The target is the flagellar protein FliT from Clostridium.

Target sequence: MSIRVILEEYKNVTEMLIQAVKIGDIDEEFIKDREKLLNEIKACDFDKSELKKICDELEILNLEKEAYKILNNERQKVKEEIITLKKQKQANKSYGNAVGKMNFFNTKV

Starting minibinder sequence: SNITIDEAARIAGEASKQGDKEKIRRTVVFAIRQDPDMKAPLYFFLVFKTDLTDSEIEAILDEADQ

All structures and outcomes here are computed predictions, and none has been tested experimentally.

What does F44I do to the starting design, our first template? Binder F44, on helix 3, nestles among target L7, Y10, L38, C55, I60 and E64. The substitution is expected to reduce affinity, so the template stays. The mutant cannot be placed reliably on the target, perhaps because the shorter, branched isoleucine does not fill this largely hydrophobic pocket.

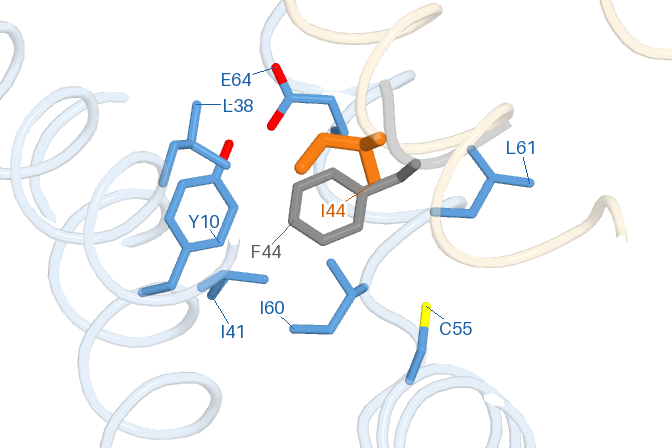
F44I, with the old side chain in gray, the new one in orange, and target residues including Y10, L38 and I60 in blue. Dashes in these pictures mark polar contacts in a single prediction; the discussion ignores those that don't recur across predictions.

How does D35W fare? Binder D35, in a loop, lies against target Y68 and hydrogen bonds to it. The predicted effect is negative, and the mutant is set aside. No dependable binding arrangement emerges, so there are no new contacts to read. The large, rigid tryptophan may be hard to accommodate here.

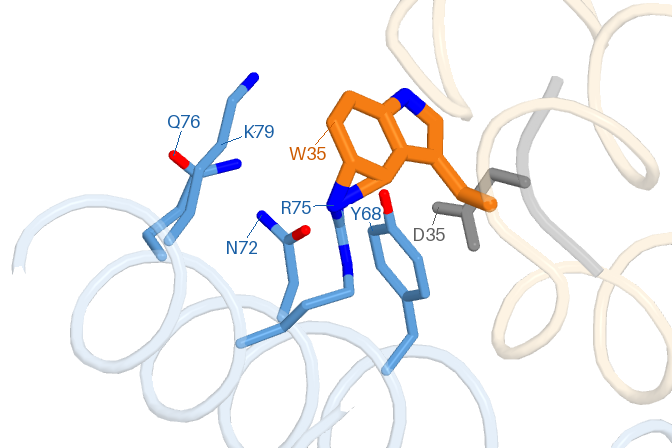
D35W beside target Y68, N72 and R75.

What follows from I5Y on binder helix 1, where isoleucine rests against target Y68? Predicted affinity stays about the same, and I5 is retained. The tyrosine touches target K65 as well as Y68, but the extra reach apparently adds little.

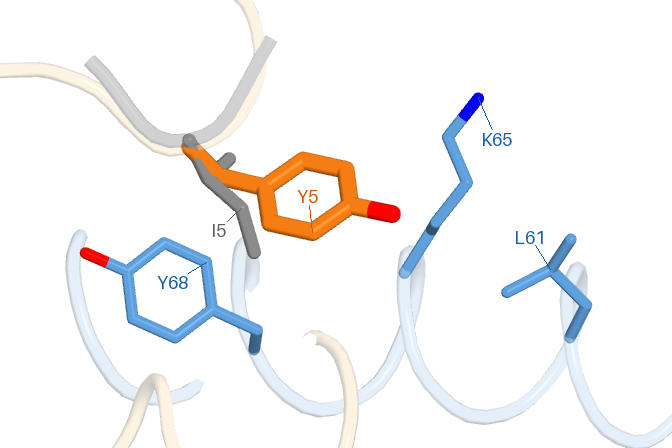
I5Y with target L61, K65 and Y68.

What about D6W, also on helix 1? Binder D6 forms a salt bridge with target K69. Affinity is expected to fall, leaving the template as it is. The mutant's position on the target is uncertain, so contacts cannot tell us whether the lost charge or the added bulk is responsible.

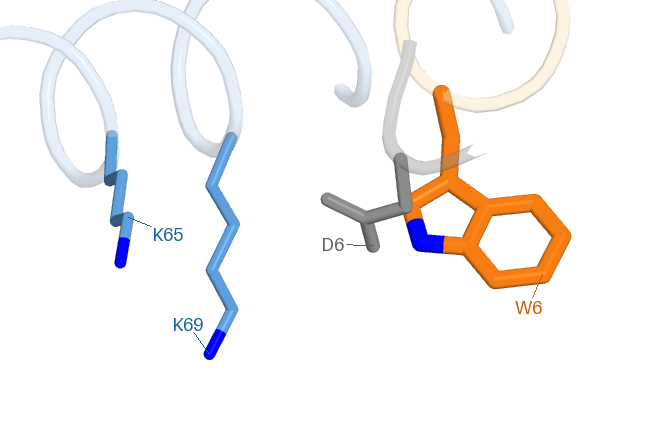
D6W near target K65 and K69.

How does the binder respond to D37L? Its D37, on helix 3, touches target Y68 and makes a salt bridge with target R75. This substitution is expected to enhance affinity greatly, and the mutant becomes the template. L37 lies against target Y68, L71 and R75, while the salt bridge from binder D6 to target K69 disappears. An aromatic ring, a leucine and the hydrocarbon stem of an arginine offer a greasy surface, which probably suits leucine better than a carboxylate that is costly to strip of water.

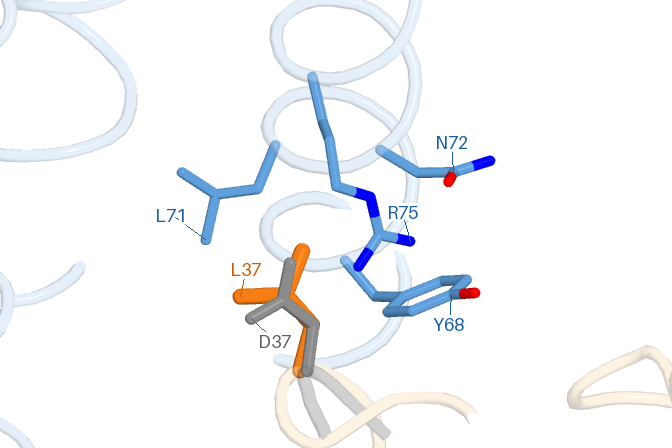
D37L among target Y68, L71, N72 and R75.

Does E58D matter? Binder E58, on helix 4, only grazes target K42. The predicted effect is neutral, and the template keeps E58. Aspartate has the same charge and the same marginal contact, which likely explains the similar result.

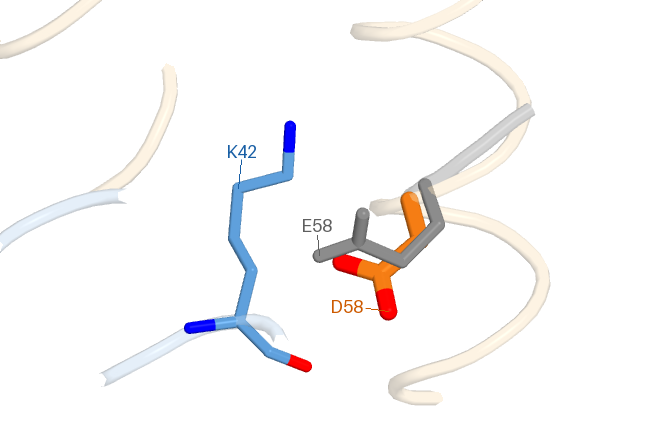
E58D next to target K42.

What happens when P41I and V47I are combined on helix 3? Binder P41 brushes target L61, E64 and Y68, while binder V47 contacts target K48 and L51 and hydrogen bonds through its backbone to K48. Little change in affinity is expected, so neither is carried forward. Binder I41 meets target E64 and K65, and I47 keeps its neighbors but loses the hydrogen bond. The changes may offset each other, or both may be unimportant.

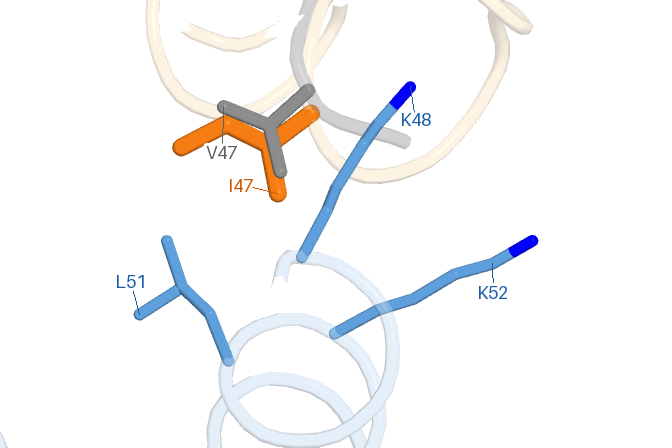
V47I with target K48, L51 and K52.

What does F48V bring? Binder F48, on helix 3, leans on target K52 and C55. The predicted effect is strongly positive, and F48V joins D37L in the template. V48 contacts target C55 and L61. Nearby, binder K49 gains contact with target L61, and binder V47 no longer rests on target K48. The smaller side chain may let the helix settle more comfortably, although the contacts alone do not explain so large a gain.

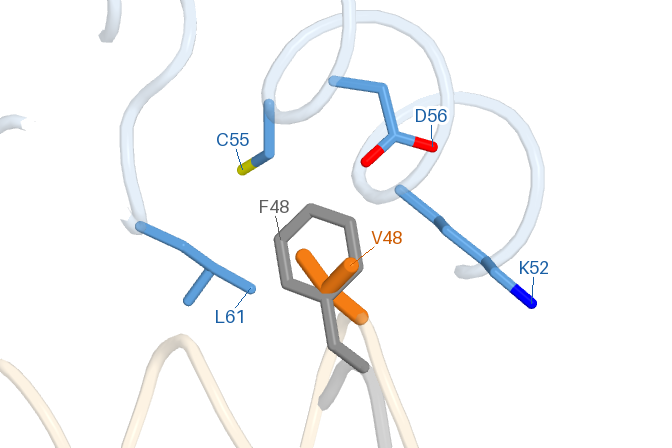
F48V among target K52, C55, D56 and L61.

How does I5F behave in this template? Binder I5 still touches target Y68. Expected affinity is essentially unchanged, and isoleucine stays. F5 reaches target K65 and Y68, while binder P41 gains contact with target Y68 and binder F45 with target L61. As with tyrosine, a ring here seems to be tolerated without offering an advantage.

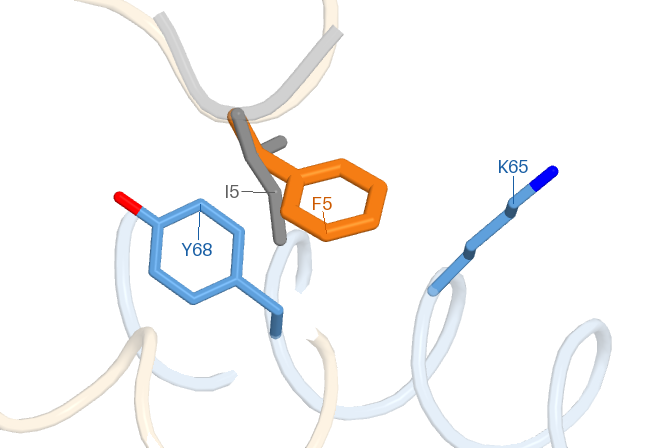
I5F beside target K65 and Y68.

What comes of pairing D54L with E58N on helix 4? Binder D54 makes only glancing contact with target F46 and K48, and binder E58 now has no consistent partner. Together they are expected to enhance affinity, and both enter the template. L54 fits against target F46, K48 and L51, while N58 touches target K42 and hydrogen bonds to its backbone. Binder F44 also reaches target I41, binder D62 forms a salt bridge with target K42, and binder K39 no longer sits near that like charge. Added hydrophobic contact and better charge pairing plausibly secure helix 4, but neither substitution can be credited alone.

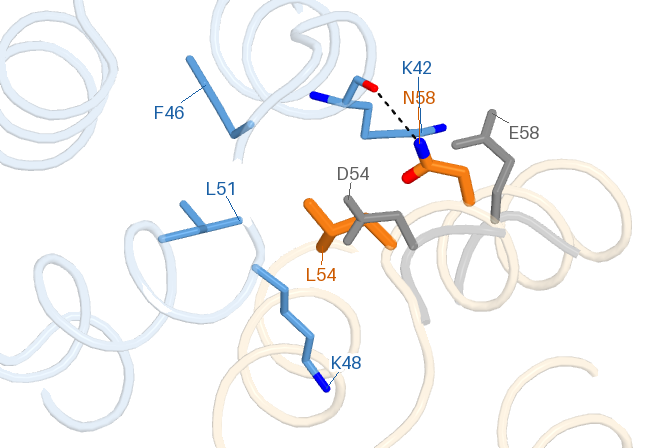
D54L and E58N with target K42, F46, K48 and L51.

What if K39R and L61M are made together? Binder K39, on helix 3, has a salt bridge with target E35, and binder L61, on helix 4, touches target K42. The pair leaves predicted affinity about level and is not adopted. R39 trades the salt bridge for a hydrogen bond to target N39 and approaches the positive charge of K42. M61 preserves the K42 contact, while binder V48 loses touch with target K52. These exchanges appear to cost little overall.

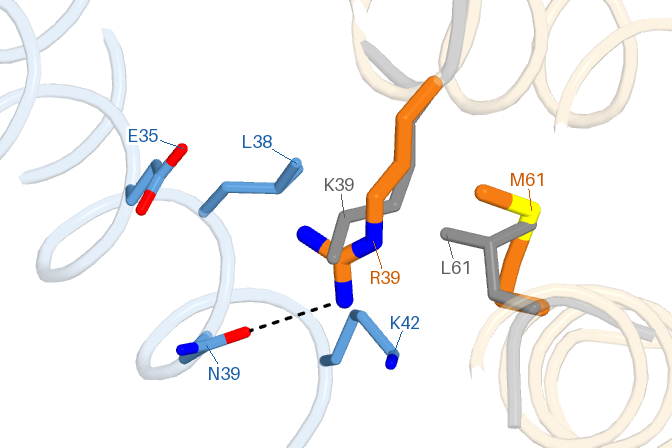
K39R and L61M near target E35, L38, N39 and K42.

Does D35M change anything? In this template, binder D35 hydrogen bonds to target Y68 and forms a salt bridge with target R75. No appreciable effect is predicted, so D35 remains. Methionine lies along both residues, and binder P41 gains contact with Y68. Nonpolar contact may stand in for the polar bonds, suggesting that tryptophan's problem is its shape, though that mutant has a different template.

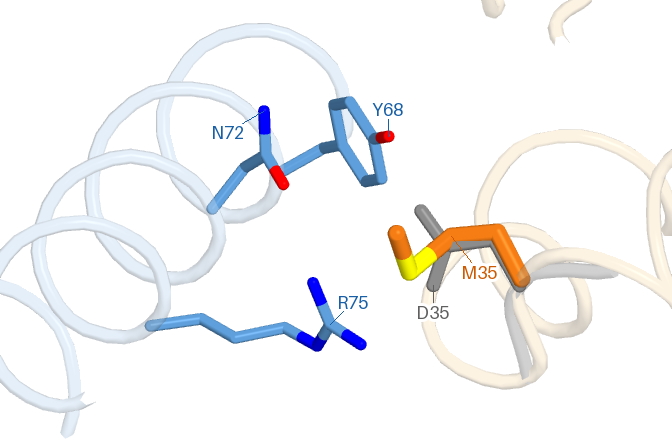
D35M with target Y68, N72 and R75.

Where does N58Y lead? Binder N58 touches target K42 and hydrogen bonds to its backbone. Affinity is expected to hold steady, and the template keeps asparagine. Y58 retains the contact without the hydrogen bond. Binder Y43 loses contact with target I41 and K42, and binder F44 with target I41. The hydrogen bond therefore seems dispensable, unless the ring compensates for it.

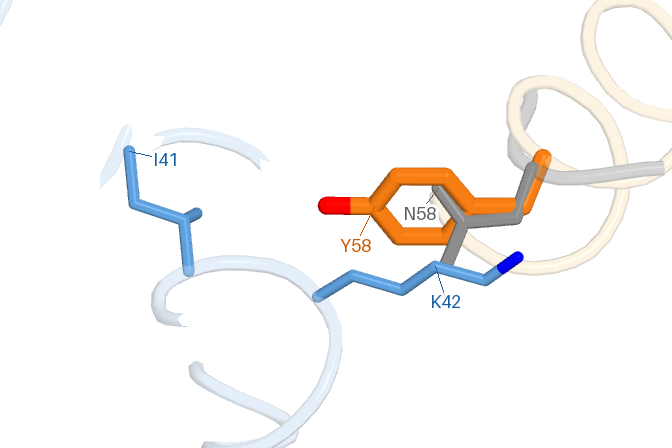
N58Y beside target I41 and K42.

How do V47I and S55D act together? Binder V47 now sits against target L51 and K52, while binder S55, on helix 4, has no lasting target contact. The predicted effect is negligible, and neither is kept. I47 touches the same residues and D55 finds no partner, so the target probably meets much the same surface.

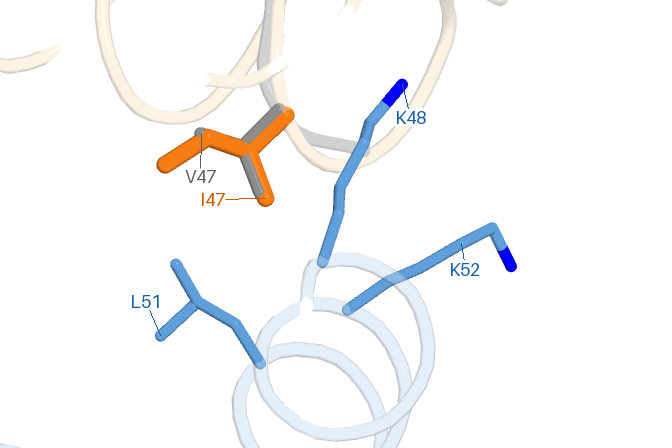
V47I near target K48, L51 and K52.

What is the effect of A40G on helix 3? Binder A40 just skims target Y10, R34, L38 and E64. Modelled affinity hardly moves, and alanine is retained. G40 stays in faint contact with Y10, L38 and E64, while binder K39 gains target L38 and binder V48 loses target K52. The alanine methyl group seems to contribute little.

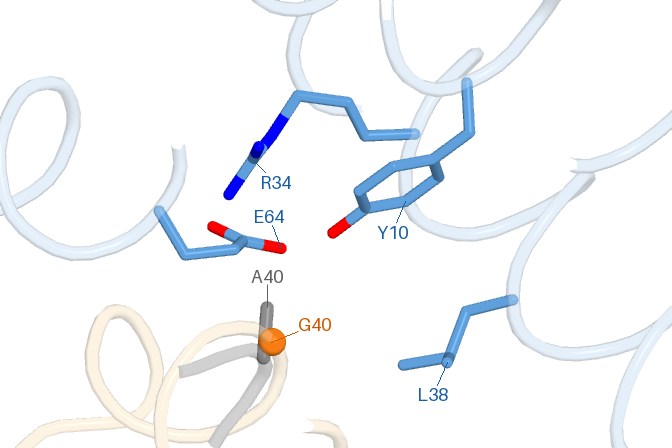
A40G with target Y10, R34, L38 and E64.

How does F44N play out? Binder F44 is now surrounded by target L7, Y10, L38, I41, C55, I60 and E64. The substitution is expected to reduce affinity sharply and is rejected. N44 touches only target I60 and E64, hydrogen bonding to the latter. Binder V48 gains target C55, but binder L54 loses target F46 and binder L61 loses target K42. A small polar amide probably cannot replace the buried ring. Taken with F44I, this suggests that size and shape matter here along with hydrophobicity.

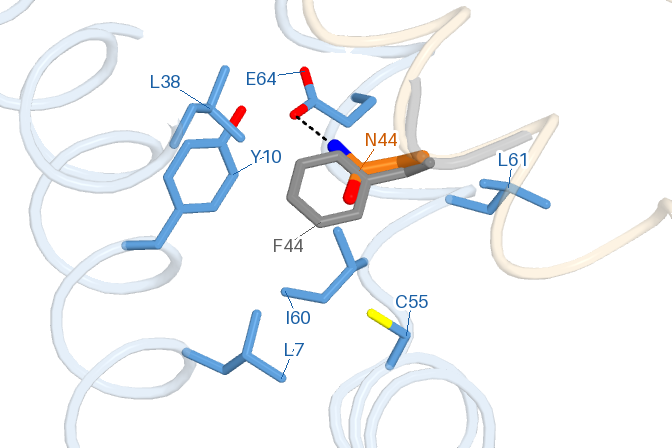
F44N among target L7, Y10, L38, C55, I60 and E64.

What about L46A, where the binder's helix 3 leucine lightly brushes target K48? The predicted effect is neutral, and L46 stays. Alanine makes similarly slight contact, suggesting that the longer side chain does little for the interface.

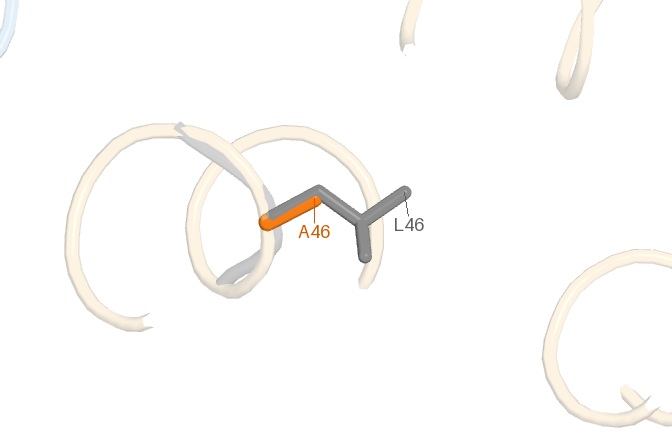
L46A, with no target residue close enough to be drawn.

Does R33K on binder helix 2 make a difference? R33 has no persistent contact with the target. Expected affinity is much the same, so the template is unchanged. Lysine also finds no partner, and a swap that preserves charge outside the interface presumably disturbs little.

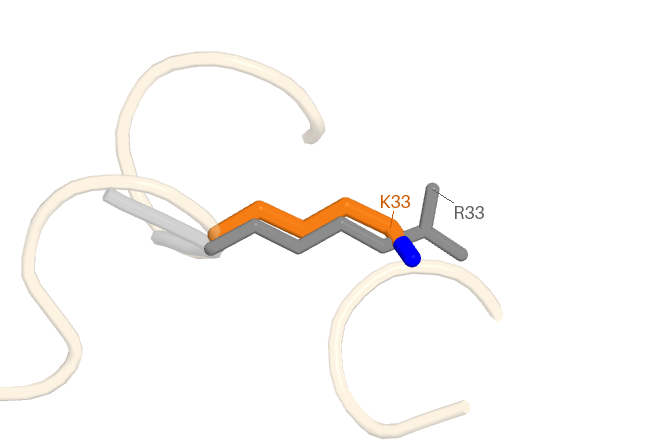
R33K, with no target residue near enough to appear.

The best design overall carries D37L, F48V, D54L and E58N, which together are expected to enhance affinity greatly over the start.

Final sequence: SNITIDEAARIAGEASKQGDKEKIRRTVVFAIRQDPLMKAPLYFFLVVKTDLTLSEINAILDEADQ

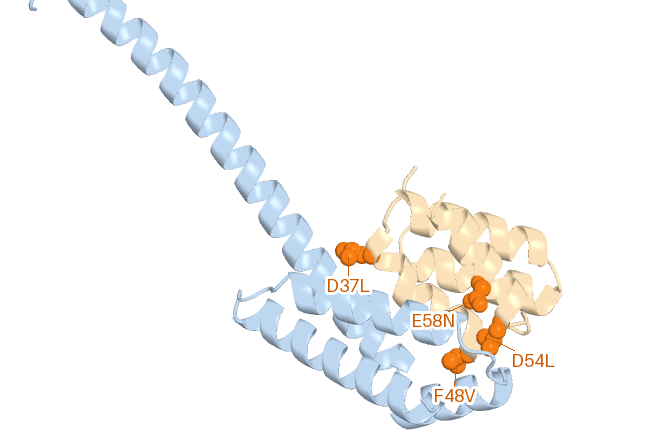
The final complex, with the target in pale blue, the binder in pale orange, and the side chains from D37L, F48V, D54L and E58N as orange spheres.

Against this target, the predictions favor a hydrophobic face on binder helix 3, centered on a phenylalanine at 44 in the pocket around target L7, Y10, L38 and I60. They prefer leucine to aspartate at binder 37, facing target Y68, L71 and R75, and compact valine to phenylalanine at binder 48, beside target L61. Binder M38 and Y43 extend this face, though neither is varied, and position 47 appears to accept valine or isoleucine.

On helix 4, the predictions favor binder L54 and N58 as a pair, with leucine against target F46, K48 and L51, and tyrosine also tolerated at 58. Polar contacts border the core: binder D35 pairs with target R75, binder K39 with target E35 and binder D62 with target K42, while the backbone of binder T50 and L52 hydrogen bonds to target K48.

The predictions argue against isoleucine or asparagine at binder 44 and, at least in the starting design, tryptophan at binder 6 or 35. Aromatic rings at binder 5 and conservative changes at the margins bring no expected gain in affinity.